A tyrosine on a helix of the target, an RDD domain-containing protein from Arenibacter, lay against both the first helix of a 63-residue minibinder and the loop that followed it. The site also took in a patch of leucines and the two ends of the target chain. All structures and binding effects described here, however plausible, were computed and not measured.

Target sequence: MVLDTSNKNKNIVLLINDLVGKPYSFIQLLKMKGSFSKKMIIADASVYMGLYLNKANTVTLADIELRPLGVLIRIFKGIKTFTWVVPFYQLVLYKKDCNSIHAHGRFLRFKKDHIFEKNKAYFHKLLNQKATYESKYGSLKYSGS

Starting binder, the first lead: VSEEEVVEDLRANLREYLAHARAVREGRPPRMPRPLRPESEAGLHEHARRHGSELDLVARALA

Predicted structure:
């Protein structure tokens, strides 16, 4: 789910909180050393995600916000901000260095540069939170077809 | 598929996502939400192409 979050929308904020959890408390943020990644350059995307990128001659930046039940990937396209809402049960990180984020046939791949490498500890934190979530629920079943 | 059919599928899909998140918060075993039907994914993609995001369809599905 990719939403235009350029302007505040109370109903969208409530939906996001219901899907991936509320923002961490101030005390939790201190213990986890923040919930936001440094901004990264998007190097590649699936066809659908390409709708949210700047044209080829302009870099597109994105960051990640960690939530209790998933992540929010903010895409900065010009003056607009888009939020890709990804619960942990949809989230797949491909490649050993986690530079490719996948959910339901959609993906973003980040450029492996100096800024990306500064996010190494953040990706370890993200993977630990995802693993904690998965340990509680083991294998998930579909609700039906 | 019509845009109305896409909204109905999205509404059902969002209800399952919200039910999953609620079960997790309440300590119950969650179930994985069913994916959207391929025709509804295509309709959602076409809408986002024309209007710049999923926002309008999501708002209608929440109503």
């Amino acid at each position: 789910m990719v939403l235009d979050t350029s302007n505040k929308n109370k109903n969208i904020v409530l939906l996001i909180n219901d899907l991936v959890g509320k923002p961490y408390s101030f005390i939790q943020l201190l213990k986890m050393k923040g919930s936001f990644s440094k901004k990264m350059i998007i190097a590649d995307a699936s066809v659908y995600m390409g709708l949210y990128l700047n044209k080829a001659n302009t870099v597109t930046l994105a960051d990640i916000e960690l939530r209790p039940l998933g992540v929010l990937i903010r895409i900065f396209k010009g003056i607009k901000t888009f939020t890709w809402v990804v619960p942990f049960y949809q989230l797949v990180l491909y490649k050993k260095d986690c530079n490719s984020i996948h959910a339901h046939g959609r993906f973003l791949r980040f450029k492996k540069d100096h800024i990306f490498e500064k996010n190494k500890a953040y990706f370890h934190k993200l993977l630990n939170q995802k693993a904690t979530y998965e340990s509680k629920y083991g294998s998930l079943k579909y609700s039906g077809s | 598929v019509s845009e109305e059919e896409v909204v109905e599928d999205l509404r059902a899909n969002l209800r399952e996502y919200l039910a999953h998140a609620r079960a997790v918060r309440e300590g119950r075993p969650p179930r994985m939400p069913r994916p959207l039907r391929p025709e509804s994914e295509a309709g959602l993609h076409e809408h986002a192409r024309r209007h710049g995001s999923e926002l309008d369809l999501v708002a209608r599905a929440l109503a």

The first design carried asparagine in place of Leu55, a residue of the binder's third helix that had rested against target Ile12. Set against the starting binder, the variant was predicted to bind far more tightly, and it became the current lead. Asn55 hydrogen-bonded to the backbone of target Asp4, suggesting that a short polar side chain suited this spot better than a hydrophobic one.

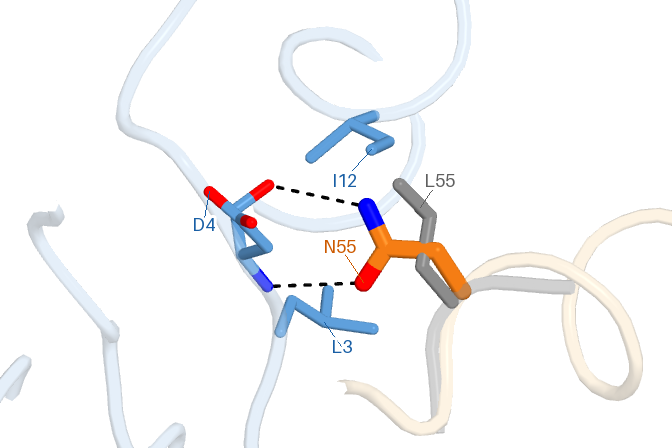
Asparagine (orange) in place of binder Leu55 (gray), with target Leu3, Asp4 and Ile12 in blue. The close-ups each come from a single predicted structure, whose polar contacts are dashed; only those that persist from model to model count as bonds in the text.

Tyrosine was tried in place of His20, which in the first helix touched target Tyr89 and hydrogen-bonded to Tyr133. In this binder, the mutation did not appreciably alter predicted binding, and histidine stayed. Tyr20 made the same contacts, so either polar ring apparently served, although binder Tyr17 lost touch with target Tyr89 and Gln90.

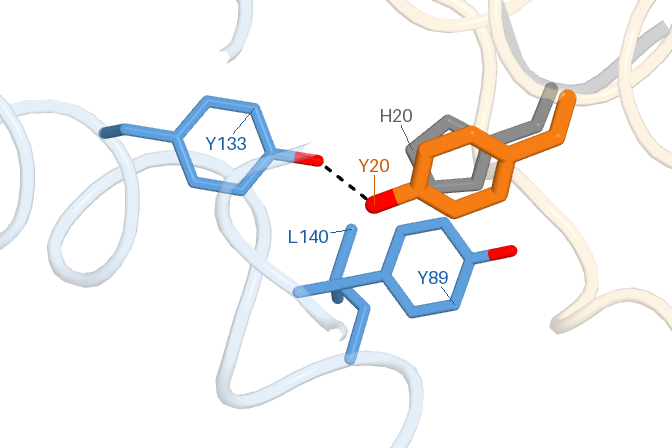
Tyrosine in place of binder His20, with target Tyr89, Tyr133 and Leu140.

Aspartate in place of Glu41 shortened a second-helix side chain that met target Tyr48 and formed a salt bridge with Arg106. It likely made the binder neither tighter nor looser than the current lead and was not kept. Asp41 preserved both interactions despite its shorter reach.

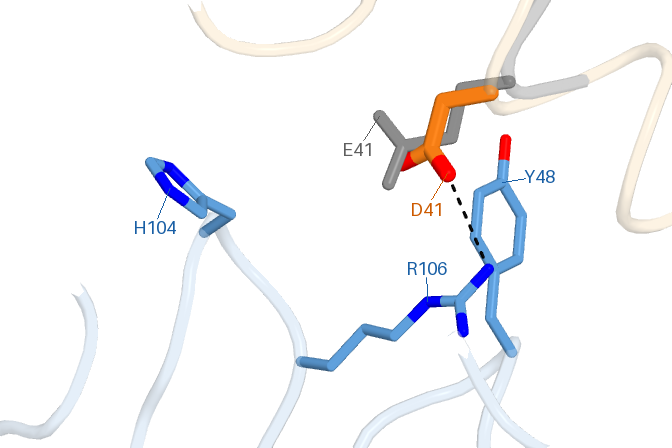
Aspartate in place of binder Glu41, with target Tyr48, His104 and Arg106.

The next design had tyrosine in place of Arg31, a loop residue that touched target Lys141 and Ser143 and hydrogen-bonded to the backbone of Tyr142. When it was introduced, the modelled complex was about as tight as before, and arginine stayed. Tyr31 retained the packing without the hydrogen bond, which therefore seemed dispensable.

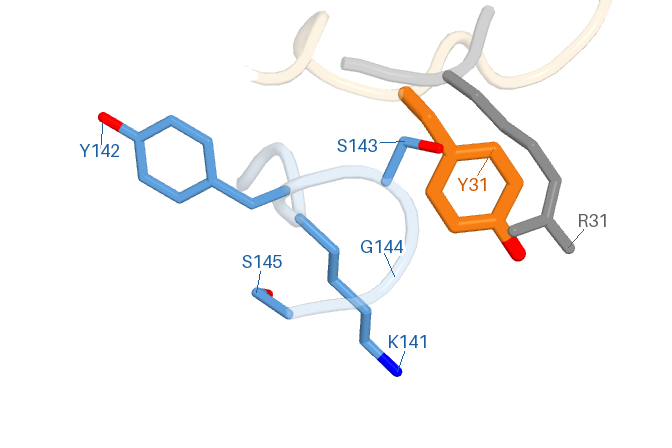
Tyrosine in place of binder Arg31, with target Lys141, Tyr142 and Ser143.

Glutamine in place of Glu41 removed the charge that paired with target Arg106. This variant and the current lead were predicted to bind about equally, so the lead stood. Gln41 only grazed target Tyr48 and His104, while binder Pro35 gained contact with that histidine. The salt bridge may have been worth little, or its loss may have been offset.

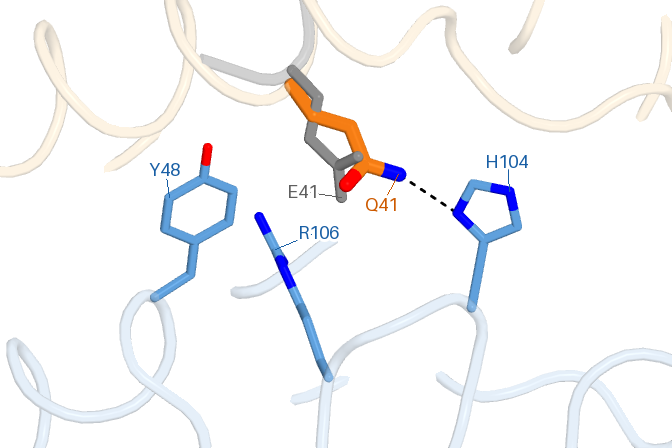
Glutamine in place of binder Glu41, with target Tyr48, His104 and Arg106.

Asparagine went in place of Glu54, in the loop before the third helix, where glutamate had hydrogen-bonded to the backbone of target Val2 and paired with Arg106. The mutation boosted predicted binding and joined Asn55 in the current lead. Asn54 gave up both interactions and merely brushed target Tyr52, so the contacts did not explain the gain.

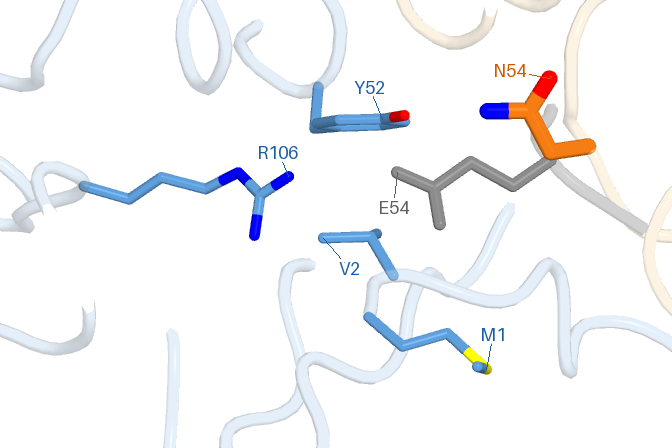
Asparagine in place of binder Glu54, with target Met1, Val2, Tyr52 and Arg106.

Arginine was then put in place of Met32. This loop methionine lay among target Tyr89, Leu140, Lys141 and Tyr142, with backbone-to-backbone hydrogen bonds to Lys141 and Ser143. The binder was expected to be neither tighter nor looser, and the mutation was set aside. Arg32 kept those bonds and most of the packing, plausibly through its long aliphatic stem, and added a hydrogen bond to the backbone of target Tyr89.

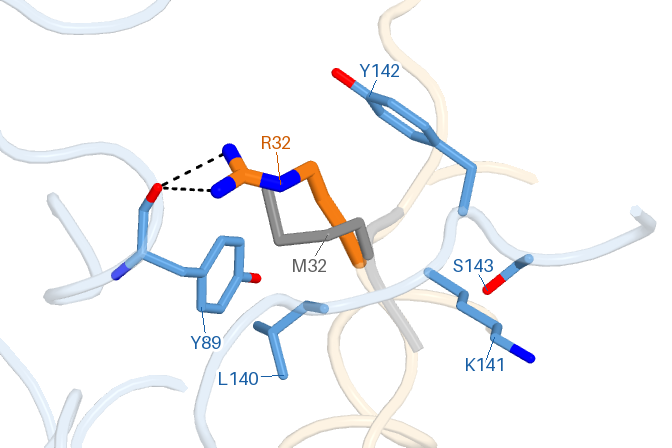
Arginine in place of binder Met32, with target Tyr89 and Leu140 through Ser143.

Glutamate in place of Met32 brought the opposite charge to the same target residues. With it, the computed complex was essentially no different in strength, and methionine remained. Glu32 held no lasting contact with the target, which suggested that this position contributed less than its snug fit implied.

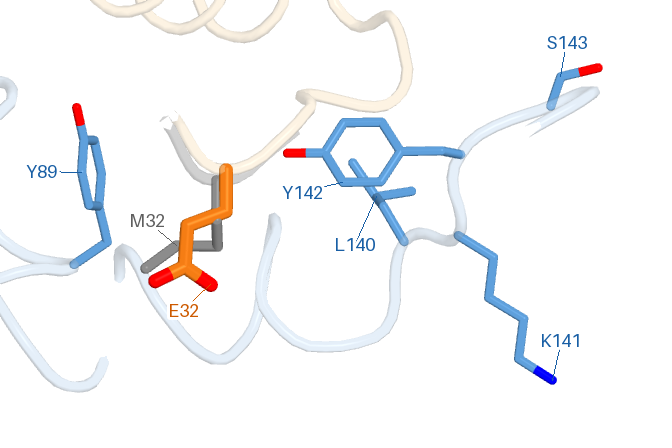
Glutamate in place of binder Met32, with target Tyr89 and Leu140 through Ser143.

Arginine in place of Asn55 exchanged the amide bonded to the backbone of target Asp4 for a long, charged side chain. Compared with the current lead, the variant was predicted to bind far more weakly and was dropped. It could not be placed reliably on the target, so its contacts were unknown. Arginine may have been too long for the spot that asparagine occupied.

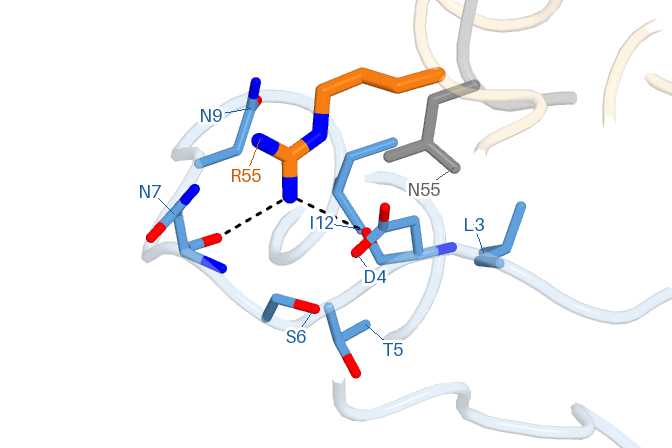
Arginine in place of binder Asn55, with target Leu3, Asp4, Thr5 and Ile12.

Tryptophan in place of Leu14 enlarged a first-helix residue that leaned on target Met1. In this binder, the mutation sharply reduced predicted binding, and leucine stayed. Trp14 met target Leu15 and Leu19 instead, while binder Leu18 lost target Leu19 and binder Arg25 lost its hydrogen bond to the backbone of target Asp18. The bulky ring probably disturbed the seating of the helix.

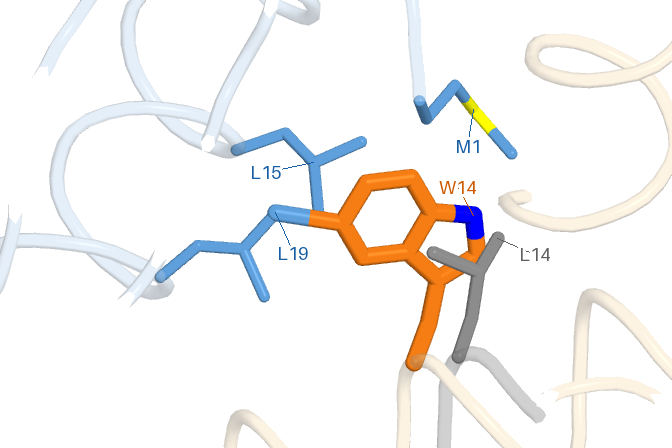
Tryptophan in place of binder Leu14, with target Met1, Leu15 and Leu19.

Valine in place of Met32 put a short, branched side chain where methionine spanned target Tyr89 and Leu140 through Tyr142. It likely left the binder about as tight as the current lead and was not adopted. Val32 no longer reached target Tyr89 but kept Leu140, Tyr142 and the backbone bonds, again pointing to a tolerant position.

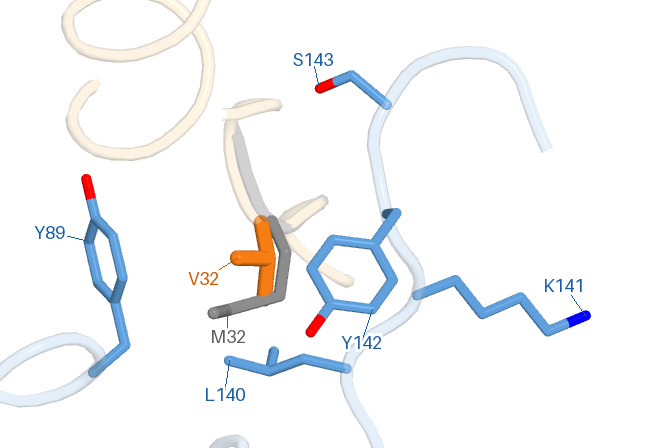
Valine in place of binder Met32, with target Tyr89 and Leu140 through Ser143.

Methionine was tried in place of Tyr17, which reached from the first helix to target Leu19, Pro87, Tyr89 and Gln90, hydrogen-bonding to the last. When it was introduced, the modelled complex was much tighter, and Met17 joined Asn54 and Asn55 in the current lead. It touched only target Leu19 and Pro87. A flexible, nonpolar chain may have fitted that hydrophobic pair better than a rigid ring, although the contacts alone did not account for so large a gain.

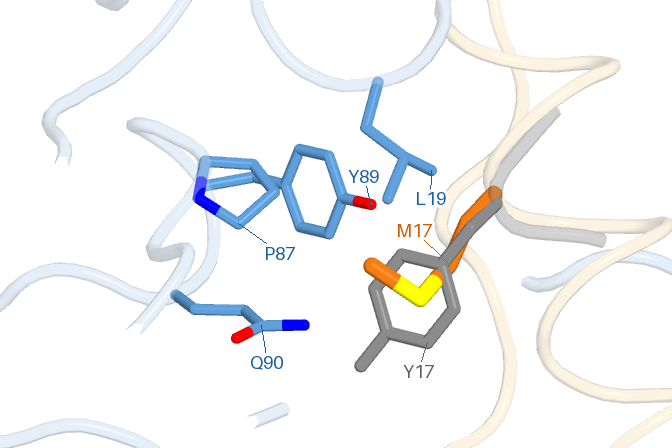
Methionine in place of binder Tyr17, with target Leu19, Pro87, Tyr89 and Gln90.

Isoleucine in place of Arg31 revisited the loop residue that touched target Ser143 and bonded to the backbone of Tyr142. The variant was predicted to bind much like the current lead, which was retained. Ile31 lay against both residues without the hydrogen bond, further evidence that the bond added little.

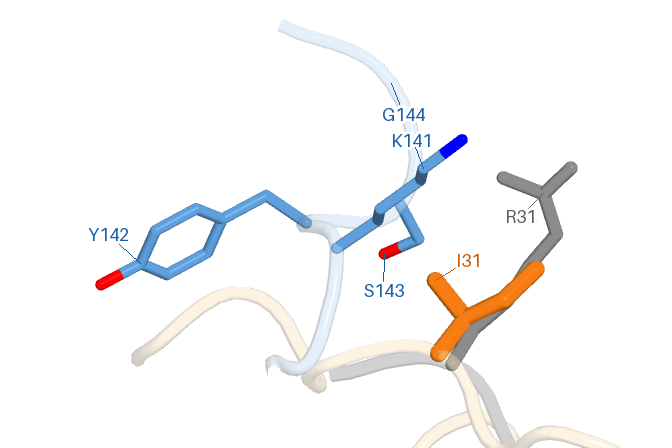
Isoleucine in place of binder Arg31, with target Lys141 through Gly144.

Tryptophan in place of Pro33 altered a loop residue that sat against target Tyr89. The mutation reduced computed binding and was not kept. Trp33 reached target Gln90 and His104 as well, but binder Glu16 and Arg31 lost their packing against target Ser143, and binder Met32 lost target Tyr89. Exchanging a rigid proline for a large ring may have shifted the loop.

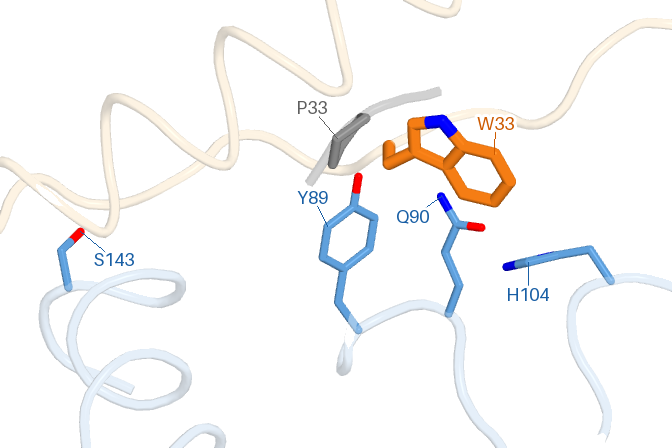
Tryptophan in place of binder Pro33, with target Tyr89, Gln90, His104 and Ser143.

Lysine in place of Arg31 kept the positive charge of the residue bonded to target Tyr142. It likely made the binder neither tighter nor looser, and the current lead stood. Lys31 only skimmed that tyrosine and several neighboring contacts lapsed, so this edge of the interface seemed forgiving.

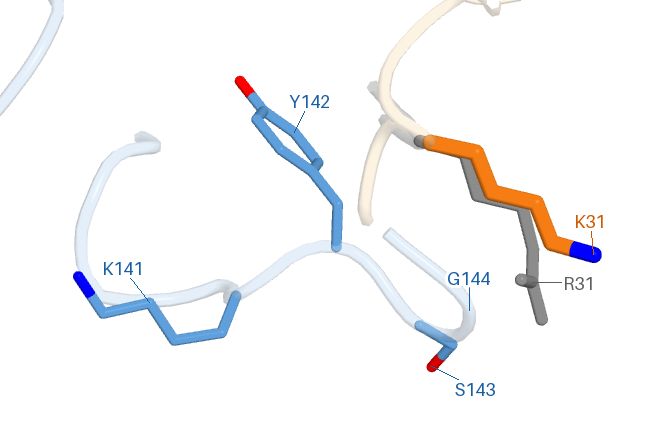
Lysine in place of binder Arg31, with target Lys141 through Gly144.

Arginine in place of Met32 was tested again, now alongside binder Met17, with the old side chain touching target Tyr89, Leu140 and Tyr142. Once it was introduced, the predicted complex was about as tight as before, and Met32 stayed. Arg32 bonded to the backbone of target Tyr89 but lost the backbone bond to Ser143, apparently at little net cost.

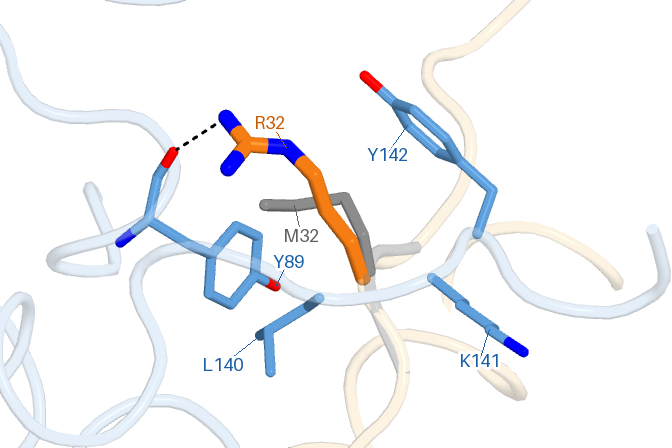
Arginine in place of binder Met32, with target Tyr89 and Leu140 through Tyr142.

Valine in place of Met17 shortened the side chain that bridged target Leu19 and Pro87. Against the current lead, the variant was predicted to bind more weakly and was set aside. Val17 touched Leu19 alone, so it probably lacked the necessary reach, and valine's lower helix propensity may have added to the cost.

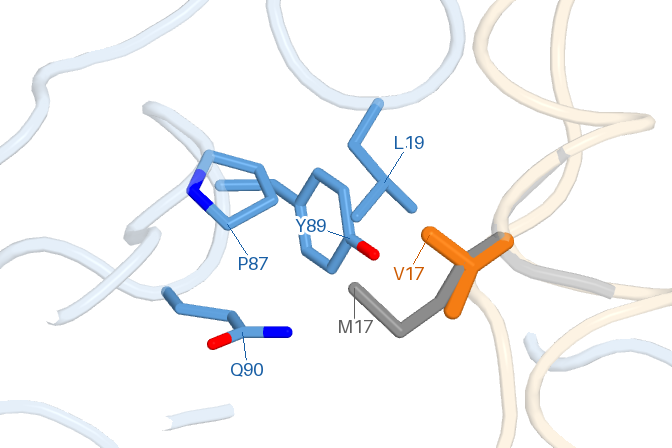
Valine in place of binder Met17, with target Leu19, Pro87, Tyr89 and Gln90.

Proline in place of Ala21 changed a small first-helix residue that nestled against target Leu19. In this binder, the mutation lowered predicted binding, and alanine remained. Pro21 touched target Asp18 as well, but binder Met17, Val24 and Glu41 lost target Pro87, Leu69 and Arg106, respectively. Proline cannot donate a backbone hydrogen bond and probably distorted the helix.

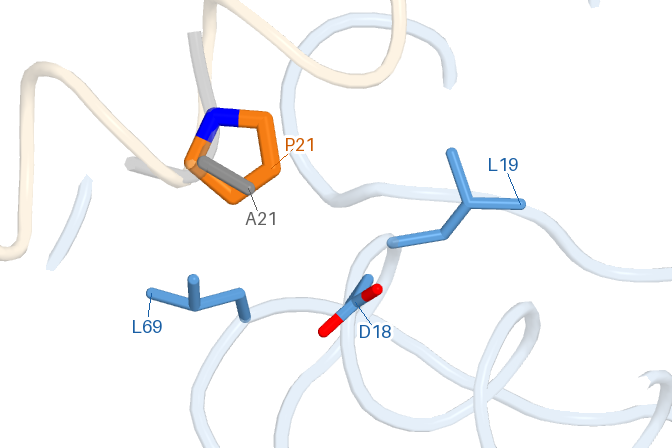
Proline in place of binder Ala21, with target Asp18, Leu19 and Leu69.

The best design overall carried methionine in place of Tyr17 and asparagine in place of both Glu54 and Leu55. Its interface was modelled with confidence, and it was predicted to bind far more tightly than the starting binder.

Final binder sequence: VSEEEVVEDLRANLREMLAHARAVREGRPPRMPRPLRPESEAGLHEHARRHGSNNDLVARALA

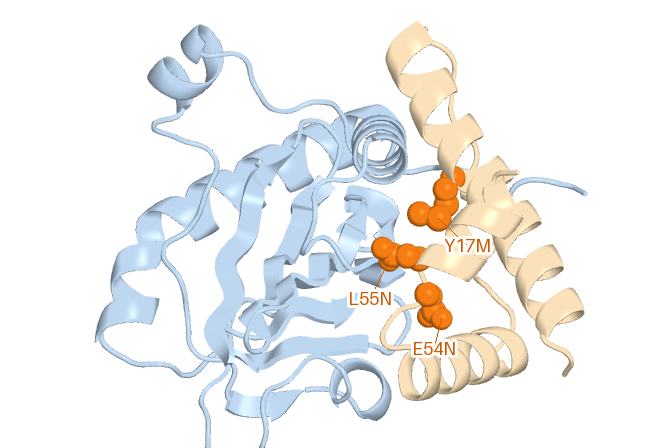
The final complex, with the target in pale blue, the binder in pale orange and its Met17, Asn54 and Asn55 side chains as orange spheres.

Against this target, the predictions favored an undistorted first helix with nonpolar side chains of fitting size: leucine at binder position 14 against target Met1, methionine at 17 across target Leu19 and Pro87, and alanine at 21 against target Leu19. Near the target's N-terminus they favored asparagine at 55, bonded to the backbone of target Asp4, and, for unclear reasons, asparagine over glutamate at 54. Proline was preferred at 33, beside target Tyr89. Binder positions 20, 31, 32 and 41 accepted every replacement tried without clear predicted benefit. The predictions argued against tryptophan at 14 or 33, tyrosine or valine at 17, proline at 21, and leucine or arginine at 55.